# Tuning a minibinder against an archaeal thioredoxin family protein

The landmark of this site is a cysteine, the first in the Cys-Pro-Leu-Cys motif of the target, an archaeal thioredoxin family protein. The binder was an 87-residue miniprotein.

Target sequence: MPHRIEVFTGNCPLCRSLLDDIEAGKCSGCSLVSYNMSENPPQALHYEVGVVPTVVIDGEIKIEGKPDMPFVCDNDTYAHFRKKYPLRMRP

Starting binder: GNVPKSLRIKVKLKDVKEELEWMFKEGKKVLKKYGKGAIVKFELFFKDKNGKDSKVKLIFTKNGVEIESTSKEIEALAEKLAKIILN

Backbone model:
Amino acid sequence: MPHRIEVFTGNCPLCRSLLDDIEAGKCSGCSLVSYNMSENPPQALHYEVGVVPTVVIDGEIKIEGKPDMPFVCDNDTYAHFRKKYPLRMRP
Amino acid sequence: GNVPKSLRIKVKLKDVKEELEWMFKEGKKVLKKYGKGAIVKFELFFKDKNGKDSKVKLIFTKNGVEIESTSKEIEALAEKLAKIILN
Repeated sequence: MPHRIEVFTGNCPLCRSLLDDIEAGKCSGCSLVSYNMSENPPQALHYEVGVVPTVVIDGEIKIEGKPDMPFVCDNDTYAHFRKKYPLRMRP
Repeated sequence: GNVPKSLRIKVKLKDVKEELEWMFKEGKKVLKKYGKGAIVKFELFFKDKNGKDSKVKLIFTKNGVEIESTSKEIEALAEKLAKIILN
């Protein structure tokens, strides 16, 4: 199941650790893109990213900080994230 | 790119010390890189031992580091770490 994973970072230890965890847990068909907040990525404005690390999945899931469960590429994990961390549309 | 002059970080309480250590080291390094007049601001957001939202803010200038926290315990930890790291 291919997913698009966007991670918004600073160069802090937690952000590096999270990127490593996601890279290890994602399936080969999934994409991982990281954005450094120092570069003012327009995607951060679009998703209203205010803290690092922030993980956005498929434009529908937004997790602020490190997830409470391992990042593994299976349907149950993404269903859990979708239910617990829905990305809210702008009012 | 460069480390930003302002960064807001969200962590779990167990990781606050490690992130503070990084913030002090990186703030000193960034300030030196950008030189006189630069201001570097780091904010670290966490839930305290009671589950309440808290933060610690570090402001680096040529005159030193300002430390502000909604948690007296974390403020004291930050002051201790500043003495060790910025010595």

All structures and outcomes here came from computed models of the complex, and none was measured.

In the starting model, the binder's first strand ran along the target's Val51 and Val52, making backbone hydrogen bonds to Val52. Its first helix lay against the target's motif loop and the turn that follows, Asn11 to Leu14. Each round was built on and compared with the baseline, meaning the best design so far.

## The N-terminus, first strand and following loop

Round 1 put histidine in place of the binder's Asn2, which only grazed the target's Ser38. The predicted outcome for engagement of the target was no real change, and the baseline stayed. The histidine found no lasting contact, so there was probably little at stake here.

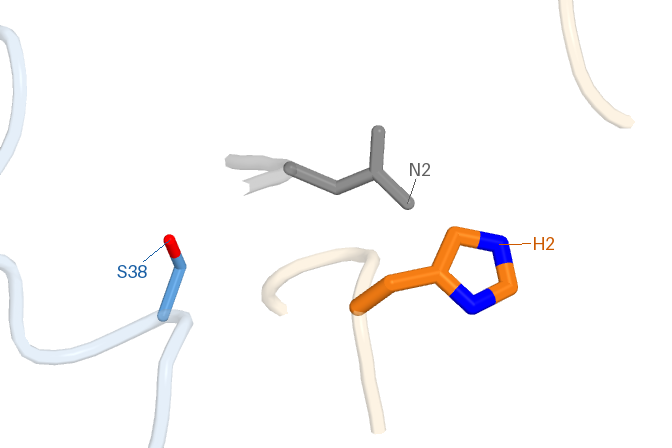
Histidine in place of Asn2 near the target's Ser38, with the old binder laid onto the new pose, the old side chain gray, the new one orange and target residues blue. The close-ups each come from a single predicted structure, whose polar contacts are dashed; a bond that most other predictions lack is treated as absent in the text.

Round 2 combined valine in place of Arg8 with phenylalanine in place of Lys12. Arg8 had rested on the target's Val51 and bonded through its backbone to Val52, while Lys12 had formed a salt bridge with the target's Asp68. Against the baseline, the variant's modelled binding was far worse, and it was dropped. The model no longer settled on a reliable pose, so neither mutation could be singled out.

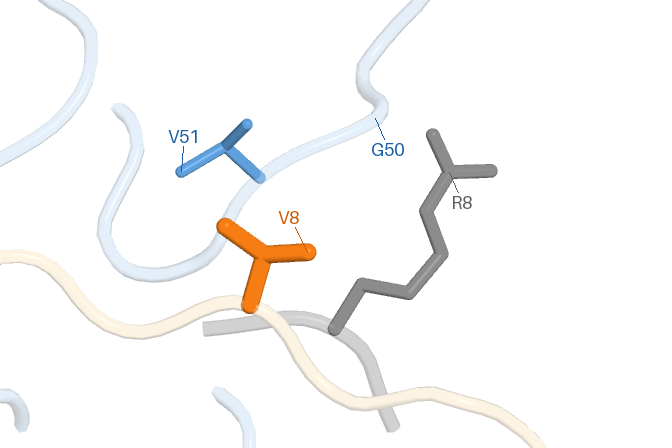
Valine in place of Arg8, beside the target's Gly50 and Val51.

Round 3 tried alanine alone in place of Lys12, the partner of the target's Asp68. With this mutation, predicted affinity held, and the baseline was kept. Alanine made no steady contact. The salt bridge was apparently worth little, as is common for exposed charge pairs that compete with water.

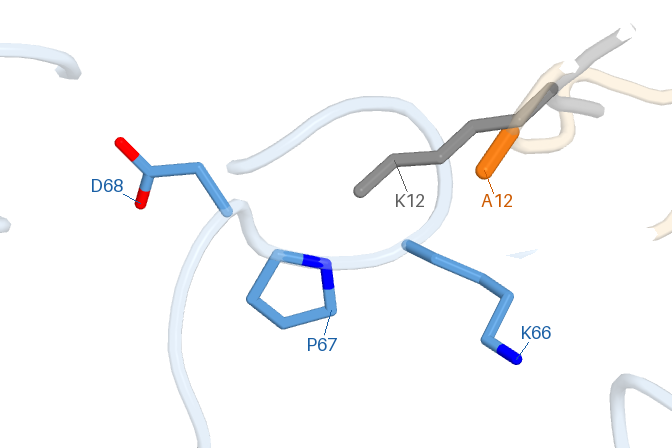
Alanine in place of Lys12, with the target's Lys66, Pro67 and Asp68.

Round 4 put arginine in place of Gly1, which had no persistent contact with the target. The computed comparison came out about even, leaving the baseline unchanged. The arginine found no partner either and presumably stayed in solvent.

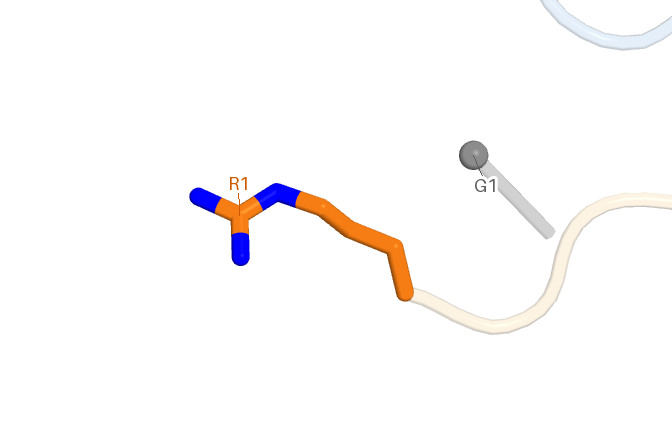
Arginine in place of Gly1, with the old binder laid onto the new pose and no target residue near enough to draw.

## The first helix and the loop leading into it

Round 5 put lysine in place of Trp22, a helix residue that lay against the target's Asn11, Cys12 and Pro13. The predicted result was a large loss, and the mutation was discarded. No trustworthy pose remained. A flexible, charged chain was probably a poor substitute for a broad ring covering the cysteine and proline.

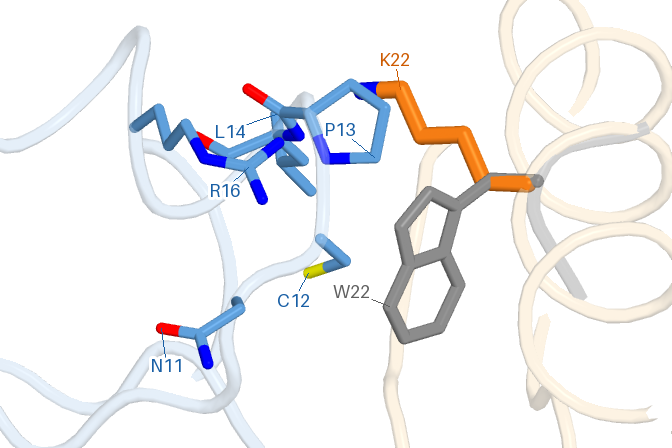
Lysine in place of Trp22, with the variant laid onto the earlier pose beside the target's Asn11, Cys12, Pro13, Leu14 and Arg16.

Round 6 put proline in place of Lys12, still paired with the target's Asp68 in the baseline. This variant's binding was predicted to be better, and it became the baseline. The proline leaned on the target's Lys66, and the binder's Glu18 and Glu19 gained contact with the target's Pro13. The binder's Lys14 also came close to Lys66, a potentially repulsive pairing.

Since alanine had changed nothing, removing the lysine was unlikely to explain the gain. Proline more plausibly added packing and stiffened the loop in a shape that seated the helix well.

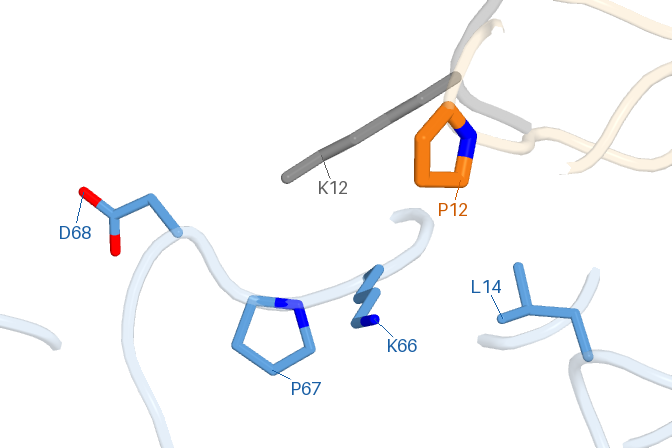
Proline in place of Lys12, with the target's Leu14, Lys66, Pro67 and Asp68.

Round 7 put proline in place of Glu19, which touched the target's Cys12 and Pro13 and hydrogen bonded to the backbone of Leu14. Predicted affinity stayed about level, so Glu19 was retained. The proline made no lasting contact, and the binder's Ile9 and Glu18 lost their contacts with Val52 and Pro13, respectively. Meanwhile the target's Lys66 gained a backbone hydrogen bond with the binder's Lys10, plus packing and a salt bridge with the binder's Asp15. These changes may have cancelled out.

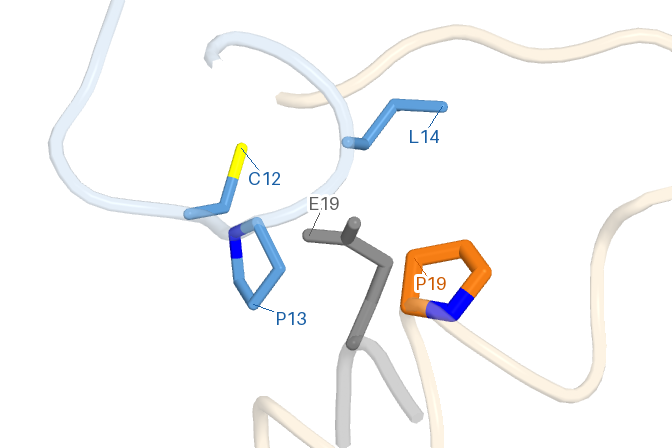
Proline in place of Glu19, facing the target's Cys12, Pro13 and Leu14.

Round 8 put alanine in place of Val11, a strand residue resting on the target's Leu14. The modelled comparison favored the variant, which became the baseline. Alanine only brushed Leu14, but the binder's Glu19 now packed against that leucine and gave up its contact with Pro13. The smaller side chain may have left room for the helix to settle against Leu14.

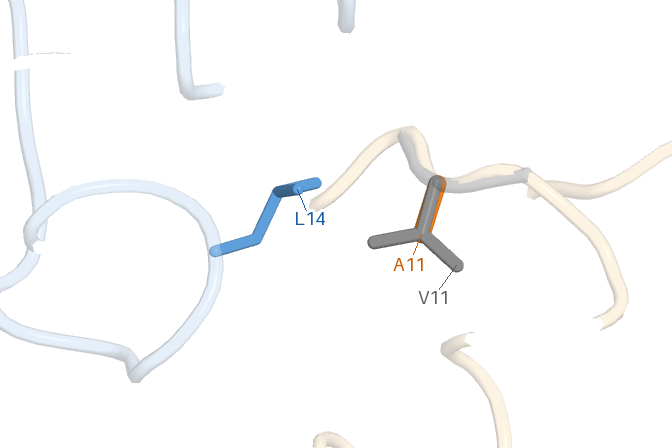
Alanine in place of Val11, next to the target's Leu14.

Round 9 tried leucine in place of Trp22, the residue covering the target's Asn11, Cys12 and Pro13. The predicted effect on engagement was a large loss, and tryptophan stayed. As with lysine, the model found no dependable pose. Hydrophobicity alone seemed insufficient, which pointed to the size or flatness of the ring.

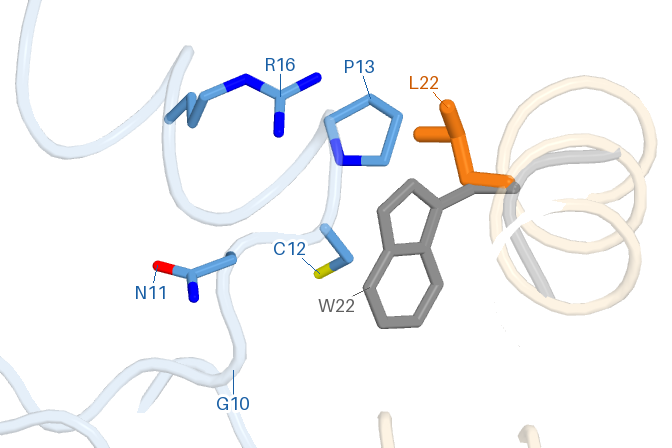
Leucine in place of Trp22, with the variant laid onto the earlier pose near the target's Gly10 to Pro13 and Arg16.

Round 10 paired histidine in place of Trp22 with alanine in place of Ser54. The tryptophan spanned the same target patch as before, while the serine, on the third strand, had no regular target contact. Computed binding was worse than the baseline's, and the pair was set aside.

Histidine kept Cys12 and Pro13 but missed Asn11, and the binder's Glu19 regained Pro13. Ala54 stayed clear of the target. A smaller aromatic ring may have done part of tryptophan's job, which would fit the heavier losses with lysine and leucine, although the second mutation was never tested alone.

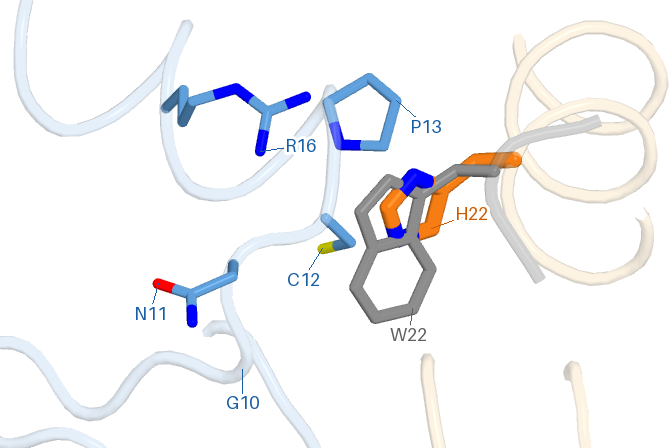
Histidine in place of Trp22, with the target's Gly10 to Pro13 and Arg16.

## The paired strand and the scaffold behind it

Round 11 put tryptophan in place of Lys10, which lay against the target's Val51 and Gly65 and made a backbone hydrogen bond with Val52. Predicted affinity fell sharply, and the lysine was kept. Tryptophan made the same contacts, so these did not explain the drop. Its bulk may have fitted poorly, or the positive charge may have mattered near the target's Glu64.

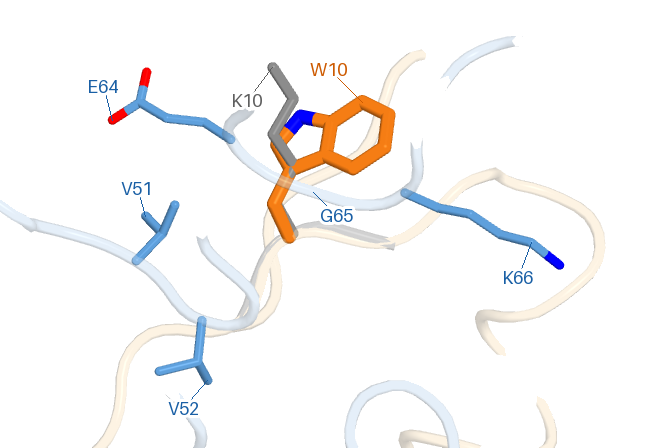
Tryptophan in place of Lys10, among the target's Val51, Val52, Glu64, Gly65 and Lys66.

Round 12 put phenylalanine in place of Leu7, which nestled against the target's Gly10 and Val52. The computed comparison went against the variant, and the baseline stood. Phenylalanine held no steady contact with the target, suggesting that its rigid ring could not sit where the branched leucine had.

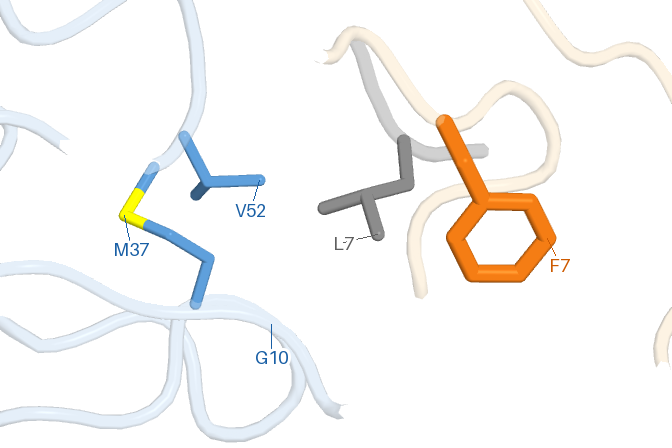
Phenylalanine in place of Leu7, near the target's Gly10, Met37 and Val52.

Round 13 combined lysine in place of Arg8 with phenylalanine in place of Ile9. In this baseline, Arg8 hydrogen bonded to the backbone of the target's Gly50, besides touching Val51 and pairing with Val52. Ile9 sat on the target's Cys12 and Val52. The predicted outcome was a loss, and neither mutation was kept.

Lysine lacked the Gly50 bond, while phenylalanine retained isoleucine's partners. The binder's Leu7 shifted from the target's Gly10 to Met37, and its Glu19 stopped packing on Leu14. The lost bond, crowding by the ring, or both could have been responsible.

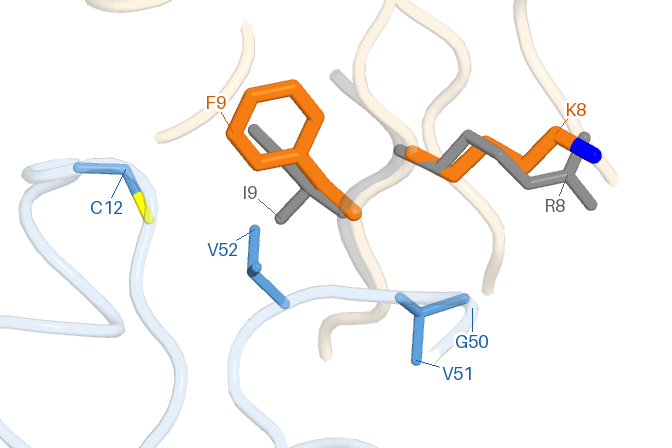
Lysine in place of Arg8 and phenylalanine in place of Ile9, with the target's Cys12, Gly50, Val51 and Val52.

Round 14 put isoleucine in place of Lys41, a second-strand residue with no lasting target contact. The variant's modelled binding was about equivalent, so the baseline remained. Isoleucine also stayed away from the target, which likely explained the lack of effect.

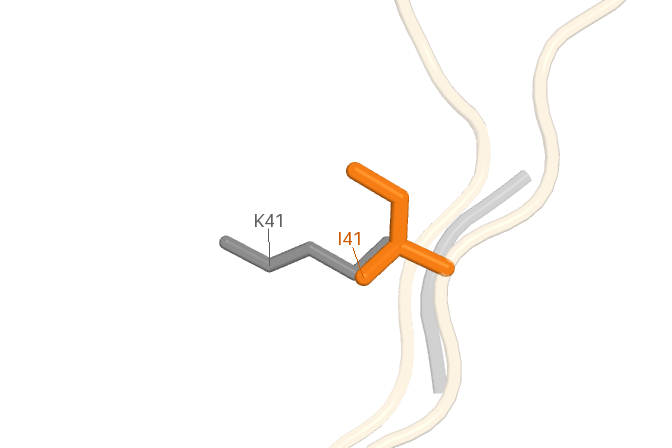
Isoleucine in place of Lys41, with no target residue near enough to draw.

Round 15 brought valine in place of Ile9 and alanine in place of Gly27. Ile9 had rested on the target's Cys12 and Val52, while Gly27, in the first helix, had no steady contact. With both mutations in, predicted affinity rose, and they entered the baseline together.

Valine kept the same partners and alanine gained none, so the contacts offered no explanation. Valine may have fitted more comfortably, and alanine generally stabilizes a helix better than glycine does. Neither was tested alone.

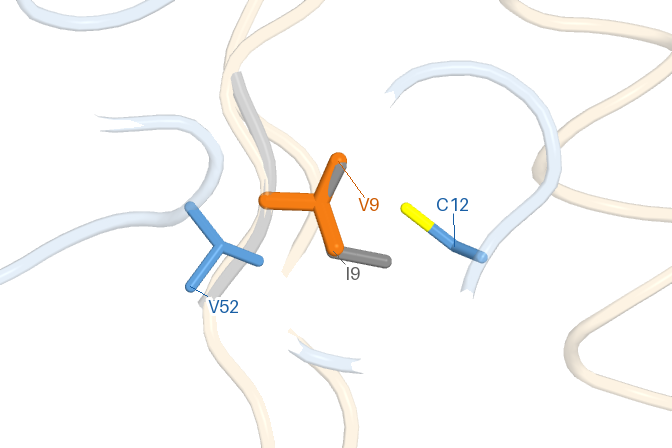
Valine in place of Ile9, against the target's Cys12 and Val52.

Round 16 joined valine in place of Lys5 with histidine in place of Arg8. Lys5 had skimmed the target's Gly10, and Arg8 lay on Val51 with its backbone bonded to Val52. The computed comparison favored the baseline, which was kept. Valine made no lasting contact, histidine preserved arginine's contacts, and the binder's Pro12 lost a contact it had been making with the target's Leu14. The cause was unclear, as Arg8 had again been changed alongside another residue.

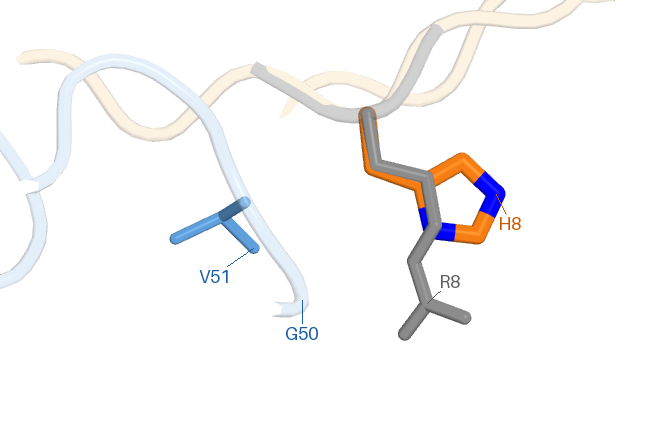
Histidine in place of Arg8, beside the target's Gly50 and Val51.

## The interface as a whole

The best design came from round 15. It carried valine in place of Ile9, alanine in place of Val11, proline in place of Lys12 and alanine in place of Gly27. Its predicted binding was far better than the starting design's, and its interface was modelled with confidence.

Final binder: GNVPKSLRVKAPLKDVKEELEWMFKEAKKVLKKYGKGAIVKFELFFKDKNGKDSKVKLIFTKNGVEIESTSKEIEALAEKLAKIILN

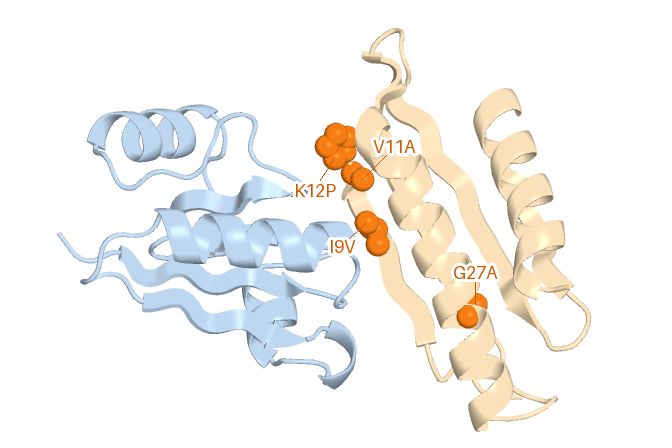
The whole final complex, with the target pale blue, the binder pale orange and the side chains that differ from the start shown as orange spheres.

The predictions favored a binder strand paired with the target's Val52 through the backbone at positions 8 and 10. Arg8 and Lys10 flanked the target's Val51, which the binder's Phe45 also touched. Every variant that replaced Arg8 fared worse, though each carried a second mutation. Modest aliphatic side chains suited the rest of the strand: leucine at 7 against Gly10 and Val52, valine or isoleucine at 9 against Cys12 and Val52, and alanine at 11 beside Leu14.

Beyond the strand, the models preferred proline at binder position 12, against the target's Leu14 and Lys66, and the large ring of tryptophan at 22, over Asn11, Cys12 and Pro13. The binder's Glu18 and Glu19 added helix contacts, although Glu19 was replaceable.

The predictions argued against replacing Trp22 with smaller side chains and against bulky aromatics at binder positions 7 and 10, and possibly 9. The salt bridge to the target's Asp68 appeared dispensable, and the mutations tried at positions 1, 2 and 41 brought no predicted benefit.